Student: What surface does the binder have to cover on this target, an MmcQ/YjbR family DNA-binding protein from Thomasclavelia?

Tutor: A patch of strands and loops, with aromatic, methionine and lysine side chains. Every structure and binding outcome here is computed, not measured.

Student: The target sequence is: MQQCIDGNPYRTRILDYVAERYQSYPQFPWKSAPEHGTLKTAKGKWYGVIMHIPYRSLGIDVDGMTDVCNLKNRPEFIQELIDYKCFYPAYHMNKTYWFTILLDQKLSWKQLQELIDESYRLVSAGK

The starting design, a helical minibinder, is: NEEEAEEELENMMDEYQFSMGQAIESMIAKKKGPEVIKKALEIFKSFMDIVQDYEEDQEDSDVEEVIKLLSEEKQKMEKLAQ

The predicted pose of the binder on its target:
């Protein structure tokens, strides 16, 4: 019965990773969207948002919901990154500095981890 | 205390933009009608214009005034969503 315990193991892996590496624990500030968690540095600056949203919110013509993550990066990198496969224009955030990752495991964990680390670094460097 | 105000502004921009987007999605899901949705989109555009103006001229911007303007747009969205 452990074949598919959750709908998106990357969501769990992200939360475990940032807790272990950064002592960063998600906050869930929206009662109407309890699966939307903010990832913050110790100073309270947002470096990530974990969400469960309809595929259609990303422009994907498929019924149902998916897990996604918003992360920050430099604008020039984001412009080259968007492919409408793994990487989408930011959902509900500034599209210049944020982007959305579809957490369907097509992106390798190593690459996802590197993107998380870069988001944290950029936000922490800005103080 | 300009450093503290700049930090507050940066946090507000991320938090308020996300919350306003969620509010609009909720209004659409509740089928609030086209006039309400149009007003909500106008408020959100006004908010994003303020953000864009700040990002284009950060060093010459009055940070306390930008905080005030963003807060006013957030309050308009909250009243519309009630």
């Amino acid at each position: 019965m452990q074949q598919c315990i959750d709908g998106n193991p990357y969501r769990t892996r992200i939360l475990d990773y940032v807790a272990e590496r950064y002592q960063s624990y998600p906050q869930f500030p929206w009662k109407s969207a309890p699966e939307h968690g903010t990832l913050k540095t110790a100073k309270g600056k947002w470096y990530g948002v974990i969400m469960h949203i309809p595929y259609r919110s990303l422009g994907i013509d498929v019924d149902g919901m998916t897990d996604v993550c918003n992360l920050k990066n430099r604008p020039e990198f984001i412009q080259e990154l968007i492919d409408y496969k793994c990487f989408y224009p930011a959902y509900h955030m500034n599209k210049t500095y944020w982007f959305t990752i579809l957490l369907d495991q097509k992106l390798s964990w190593k690459q996802l981890q590197e993107l998380i680390d870069e988001s944290y670094r950029l936000v922490s460097a800005g103080k | 205390n300009e450093e503290e105000a700049e930090e507050e502004l940066e946090n507000m921009m991320d938090e308020y933009q996300f919350s306003m987007g969620q509010a609009i999605e909720s209004m659409i899901a509740k089928k609030k009608g086209p006039e309400v949705i149009k007003k909500a989109l106008e408020i959100f555009k006004s908010f994003m214009d303020i953000v864009q103006d700040y990002e284009e001229d950060q060093e010459d911007s009055d940070v306390e005034e930008v905080i005030k303007l963003l807060s006013e747009e957030k309050q308009k969205m909250e009243k519309l969503a009630q």

How does the binder's D14W variant stack up against the start?

Tutor: Behind it in predicted binding. Neither design has a dependable placement on the target, so contacts can't say why a bulky tryptophan in helix 1 fares worse. The start remains the running best.

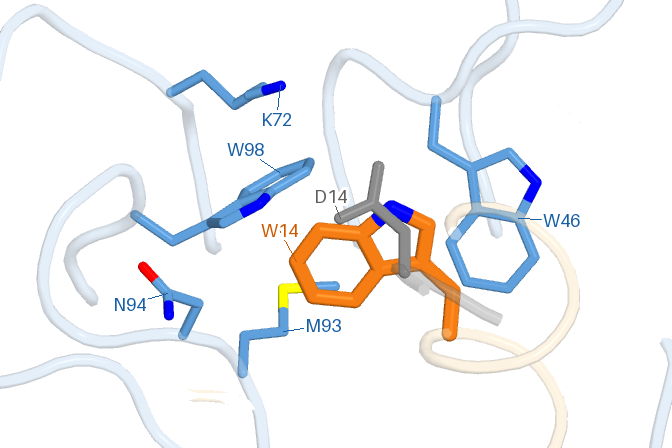
Binder edit D14W near target W46, K72 and W98, with the old side chain gray, the new one orange and target residues blue. Here and below, any dashes link polar atoms that lie close in one sampled model; a bond that most other predictions lack is treated as absent in the text.

Student: Does E25L, in the same helix, show enhanced affinity?

Tutor: No, predicted affinity is diminished. Leucine trades a charge for a hydrophobic group, but the placement stays too uncertain to interpret.

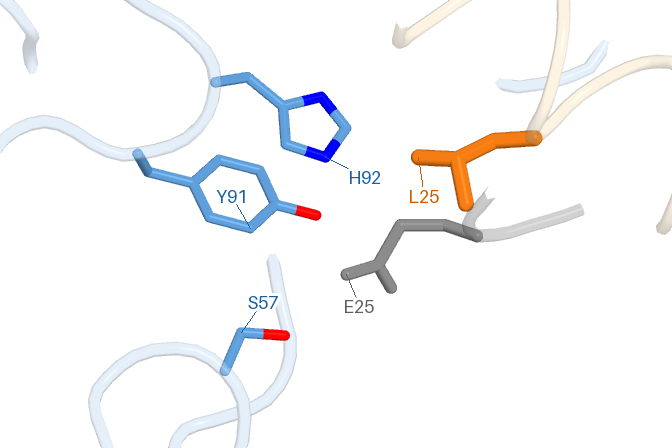
E25L near target Y91 and H92.

Student: Where does Q22E land relative to the running best?

Tutor: On par, as predicted. This helix 1 edit adds a charge at similar size, and the binder still doesn't settle. We keep the start.

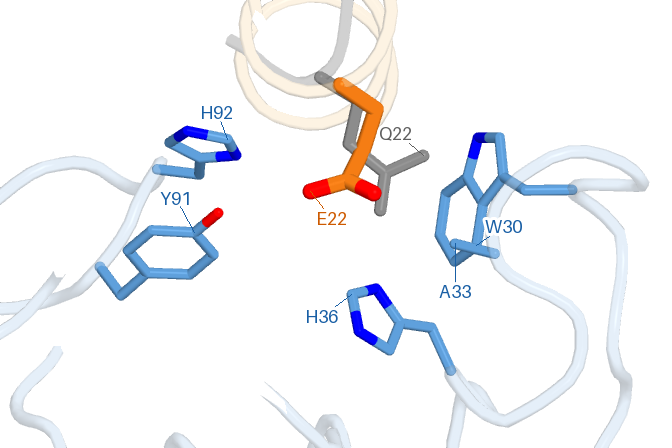
Q22E near target W30 and H36.

Student: Do E3R, E25P and E55D together make binding tighter or looser?

Tutor: Looser, by prediction. Proline could disrupt helix 1, but with two other edits and no reliable pose, the cause is open.

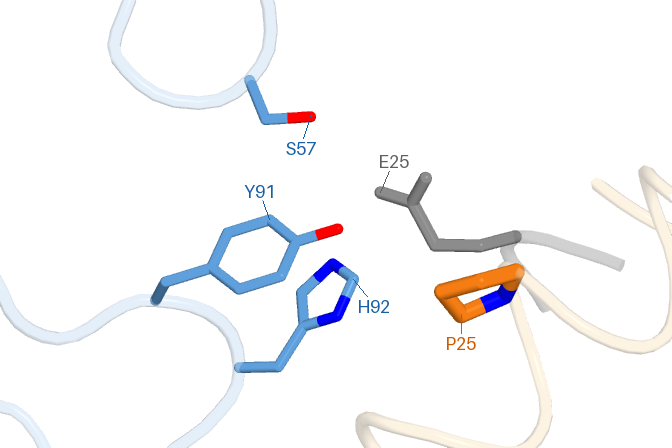
E25P near target Y91 and H92.

Student: What happens to binding if we go with E25D?

Tutor: It is predicted to improve, and this becomes the running best. The binder now takes a definite position, with D25 hydrogen-bonding to target Y91 and H92 and resting against H92. Aspartate is one carbon shorter than glutamate, so I infer that it holds the carboxylate at a more suitable distance. Leucine can't make those side-chain bonds at all.

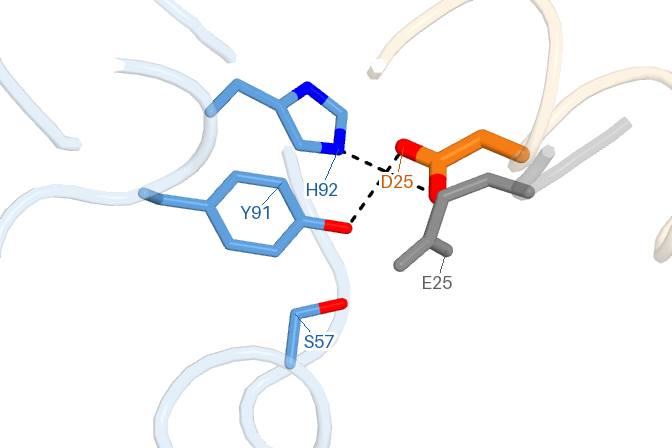
E25D beside target Y91 and H92.

Student: What verdict would you give F18I?

Tutor: Unfavourable; predicted binding goes down. The binder's F18, in helix 1, nestles among target W30, W46, V49, M51, H92 and M93, and shares a backbone hydrogen bond with H92. With isoleucine the pose becomes uncertain. A shorter side chain that branches near the backbone probably can't reach into this hydrophobic pocket.

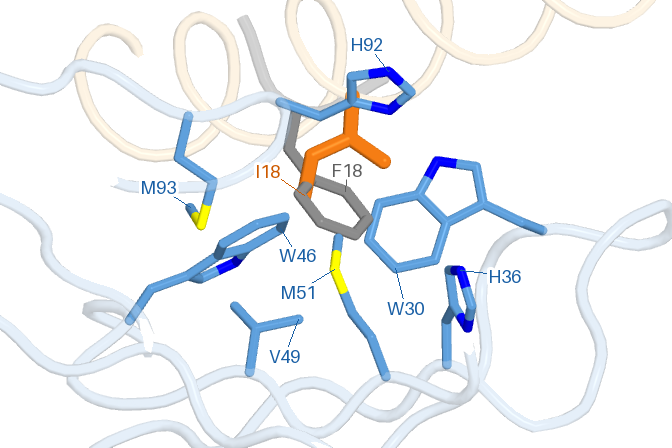
F18I among target W30, W46, V49, M51 and M93.

Student: How does E7Y with G21Q stack up?

Tutor: Roughly level in the prediction, so neither is kept. Both lie in helix 1. Binder E7 has no lasting contact, whereas tyrosine lies against target K45 and K127. Glutamine leans on target H92, replacing the hydrogen bond from glycine's backbone. Binder N11 gains a bond to the target's G44 backbone, while binder Q22 leaves target W30. Gains and losses may cancel.

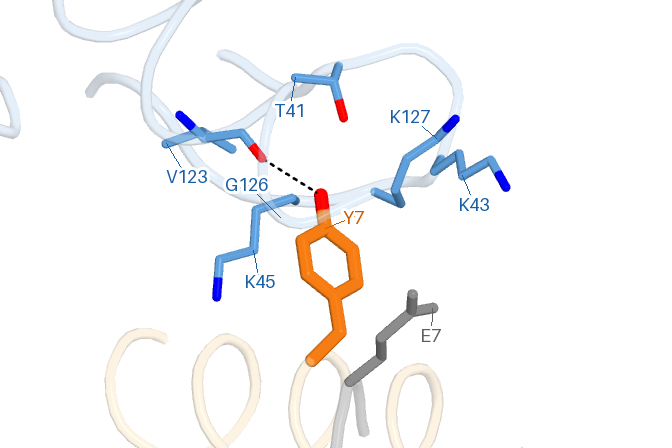
E7Y near target K45 and K127.

Student: Does N11H enhance affinity?

Tutor: No, predicted affinity is comparable, and N11 stays. Either side chain touches target K45 from helix 1. Binder E7 picks up target K127 while binder D14 loses target M93, apparently an even trade.

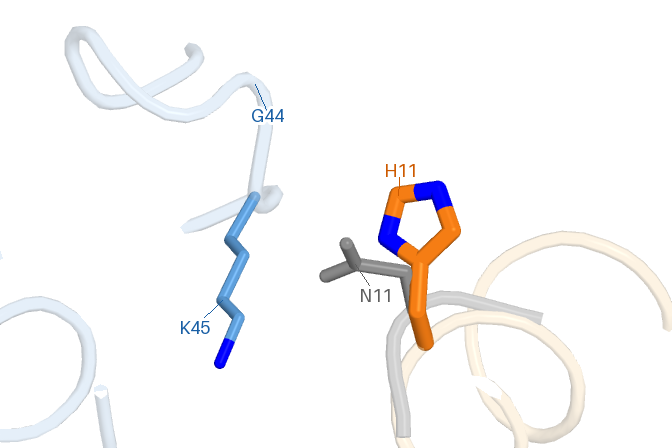
N11H beside target G44 and K45.

Student: Where does the combination of S19D, Q22D and D25V land?

Tutor: Far below the running best in predicted binding, with no trustworthy pose. Before these helix 1 edits, S19 grazes target W30, and Q22 contacts W30 and hydrogen-bonds to target H36. Two new acids near a tryptophan could hurt, as could losing D25's bonds to target Y91 and H92. This step can't separate them.

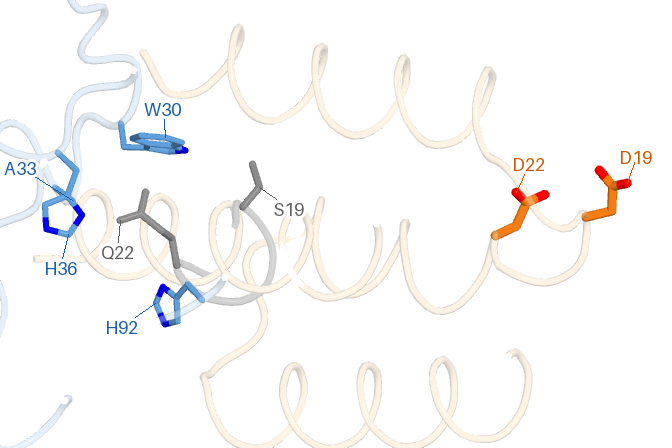
Q22D and S19D, overlaid on the earlier design's pose, near target W30 and H36.

Student: Does the F18M variant bind more tightly or more loosely?

Tutor: More tightly, the prediction says, making it the running best. Methionine keeps target W30, W46, V49, M51 and M93 but gives up H92, backbone bond included. Elsewhere, binder D14 gains target W46 and binder F44 gains H92, while binder N11 loses target K45 and binder Q17 loses H92 and its bond to the M93 backbone.

Student: Why would methionine succeed where isoleucine doesn't?

Tutor: It is long, unbranched and flexible, so it plausibly offers the reach isoleucine lacks while adapting better than a rigid ring.

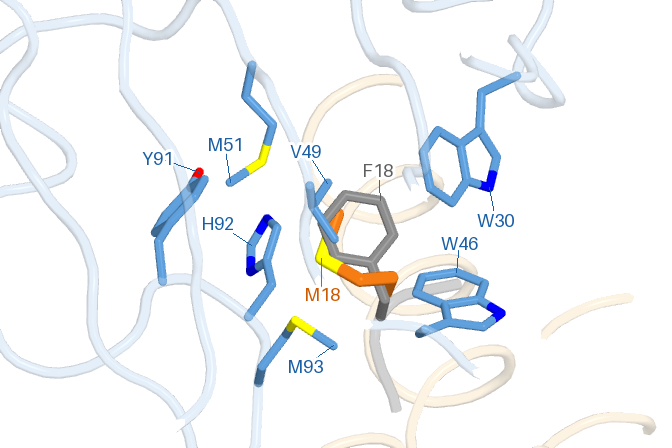
F18M among target W30, W46, V49, M51 and M93.

Student: What happens if we go with N11H now?

Tutor: Predicted binding gets weaker. Asparagine only brushes target K45 here, and histidine holds no contact. Binder D14, F44 and E55 also part from target W46, H92 and Y97, respectively. An edit that is neutral in one background can cost something in another.

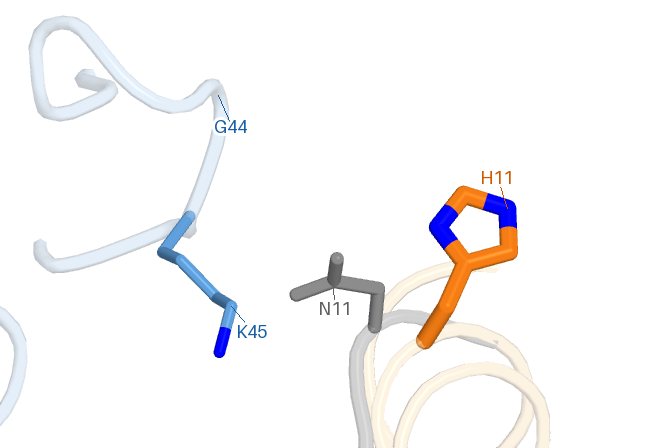
N11H near target G44 and K45.

Student: What is your verdict on G21N?

Tutor: Unfavourable; computed binding drops. Glycine hydrogen-bonds to target H92 through its own backbone. Asparagine bonds to the H92 backbone and touches that residue, but binder D25 and F44 stop pressing against it. The added side chain may crowd them out in this design.

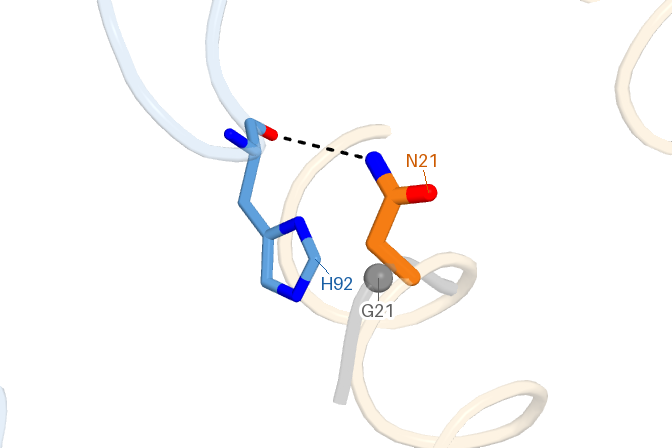
G21N beside target H92.

Student: How do E15Q, M18Y and D25V together stack up?

Tutor: Far behind in predicted binding, and the binder no longer settles. All three alter contacts from helix 1: E15 against target W46, M18 in the pocket, and D25 at target Y91 and H92. Tyrosine brings a polar hydroxyl to a hydrophobic site and valine removes hydrogen bonds, but neither can be singled out.

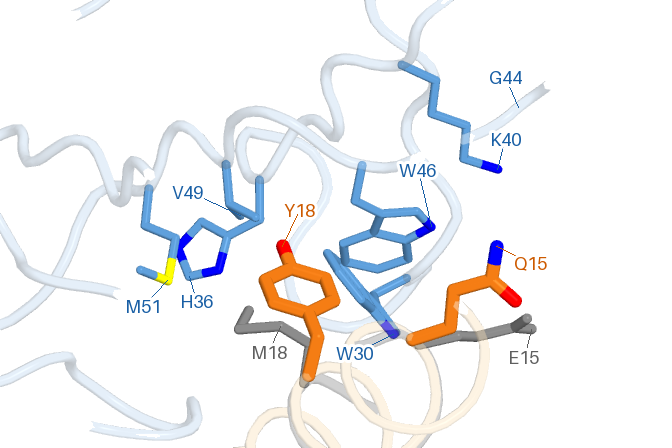
M18Y and E15Q, overlaid on the earlier design's pose, near target W30, W46 and M51.

Student: Does Q22V with G33D enhance affinity?

Tutor: Yes, predicted affinity is enhanced, and both edits carry forward. Valine retains the contact with target W30 but drops glutamine's contact and hydrogen bond with target H36. A small hydrophobic group may suit the tryptophan. Binder position 33, in a loop, stays clear of the target either way, yet it could act indirectly, so the credit belongs to the pair.

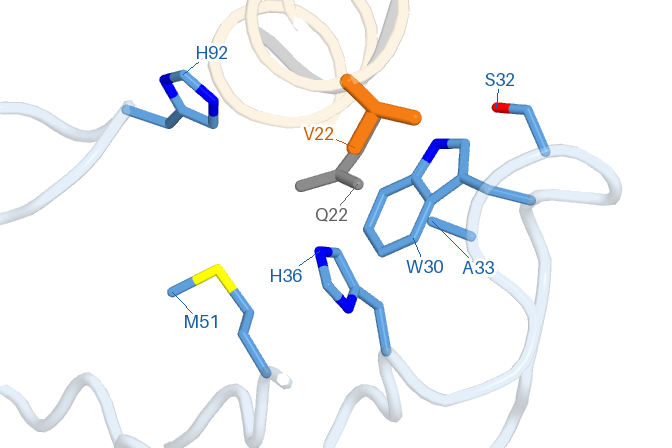
Q22V near target W30 and H36.

Student: Where does D14F with E15T and S19L land?

Tutor: Far below the running best, by prediction, and the pose shifts. Phenylalanine keeps aspartate's neighbours, target W46, M93 and W98, but loses the hydrogen bond to W98. Threonine still touches W46, adding target P29 and W30, with a backbone bond to W30. Leucine merely touches W30, where serine hydrogen-bonds to it.

Student: Don't the new contacts compensate?

Tutor: Apparently not, even with binder E7 reaching target G44, and binder E10 reaching target K45 and the W46 backbone. Binder M18 pulls away from target W46, V49 and M93, and that partial exit from the pocket may outweigh the gains.

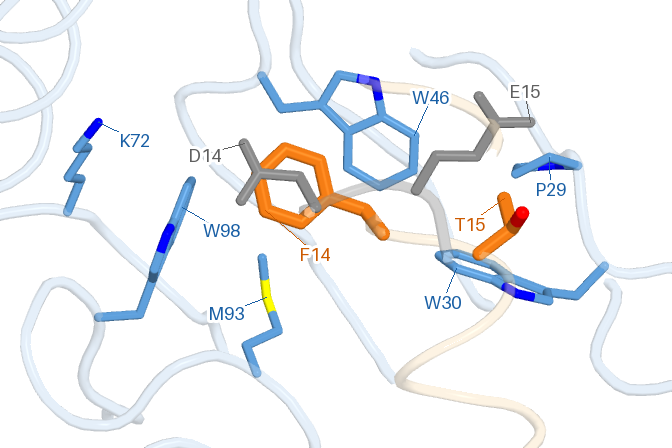
D14F and E15T near target W30, W46, M93 and W98.

Student: Is binding tighter or looser with I28V?

Tutor: Neither; it is expected to be about the same. This helix 1 position makes no stable target contact with either residue, which fits the flat result. I28 stays.

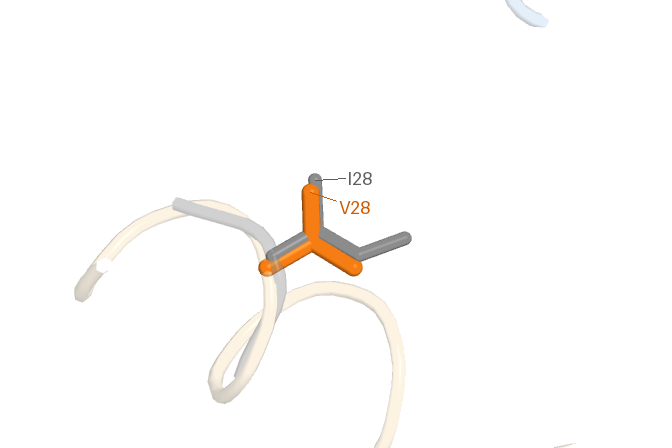
I28V, with no target residue close enough to be drawn.

Student: What happens if we go with G21Y?

Tutor: Predicted binding weakens. The ring contacts target H92, as binder M18 now does too, but glycine's hydrogen bond disappears. Binder F44 loses H92, binder D14 loses target W46, and binder Q17 loses its bond to the target's N94 backbone. The bulk seems to unsettle contacts along the helix.

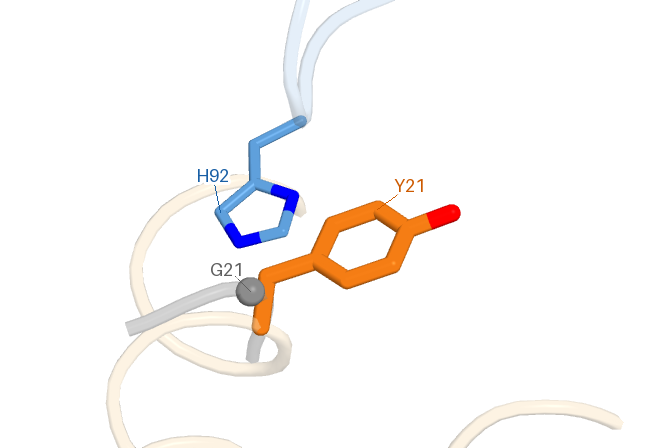
G21Y beside target H92.

Student: What verdict would you give Q17H, G21N and L70V together?

Tutor: Favourable; predicted binding goes up, and this is the new running best. Histidine, in helix 1, preserves glutamine's contacts with target M93 and N94, including the backbone bond. N21 again touches target H92 and bonds to its backbone. Position 70, in helix 3, remains off the interface. Binder N11 gains bonds to the backbones of target G44 and W46. Binder M18 swaps target V49 for H36, and binder D14 loses target W46 and M93.

Student: But G21N alone is predicted to hurt.

Tutor: In an earlier background, yes. Its companions may help accommodate it, or may outweigh its cost. No variant isolates which edit brings this gain.

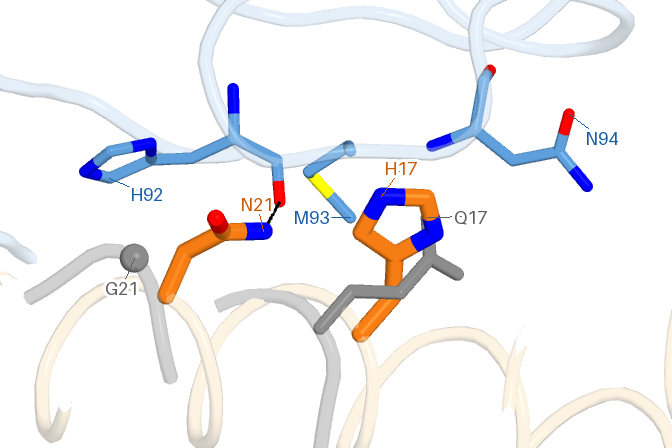
Q17H and G21N beside target H92, M93 and N94.

Student: How does N11G with E55Y stack up?

Tutor: Roughly level in predicted binding, so neither is kept. Glycine forfeits N11's bonds to the target's G44 and W46 backbones. In helix 2, tyrosine exchanges E55's hydrogen bond with target N94 for contact with target Y97. The aromatic contact may offset the losses, or those bonds may matter little.

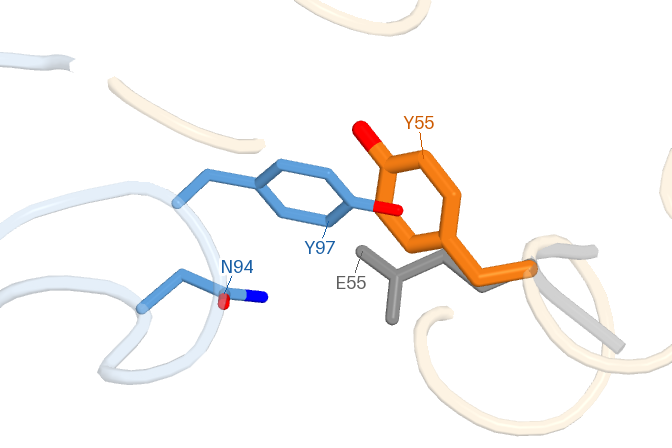
E55Y near target N94 and Y97.

Student: Which design is best overall?

Tutor: The one carrying Q17H, F18M, G21N, Q22V, E25D, G33D and L70V. It has a confidently modelled interface and far better predicted binding than the start.

Its sequence is: NEEEAEEELENMMDEYHMSMNVAIDSMIAKKKDPEVIKKALEIFKSFMDIVQDYEEDQEDSDVEEVIKLVSEEKQKMEKLAQ

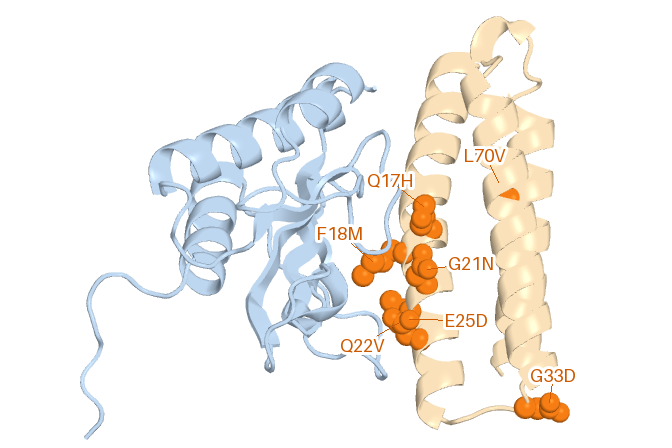
The whole final complex, with the target pale blue, the binder pale orange and side chains that differ from the start as orange spheres.

Student: So what does this target want from a binder?

Tutor: The predictions favor one helix doing most of the work. The clearest preferences are a flexible methionine at binder position 18, among target W30, H36, W46, M51, H92 and M93, and a short aspartate at 25, bonding to target H92.

Around them, binder D14 forms a salt bridge with target K72 and a hydrogen bond with target W98. Binder S19 bonds to target W30, with a small hydrophobic V22 alongside, and binder E15 rests on target W46. Polar H17 and N21 on the binder reach the backbones of target N94 and H92, though they are favored only within a combination. At the edges, binder E7 pairs with target K45, while binder N11 and E55 supply hydrogen bonds that seem replaceable.

The predictions argue against isoleucine at binder position 18, glutamate or hydrophobic residues at 25, and large aromatics at 14 or 21. Above all, they disfavor gaining peripheral contacts at the expense of the methionine's place in the pocket.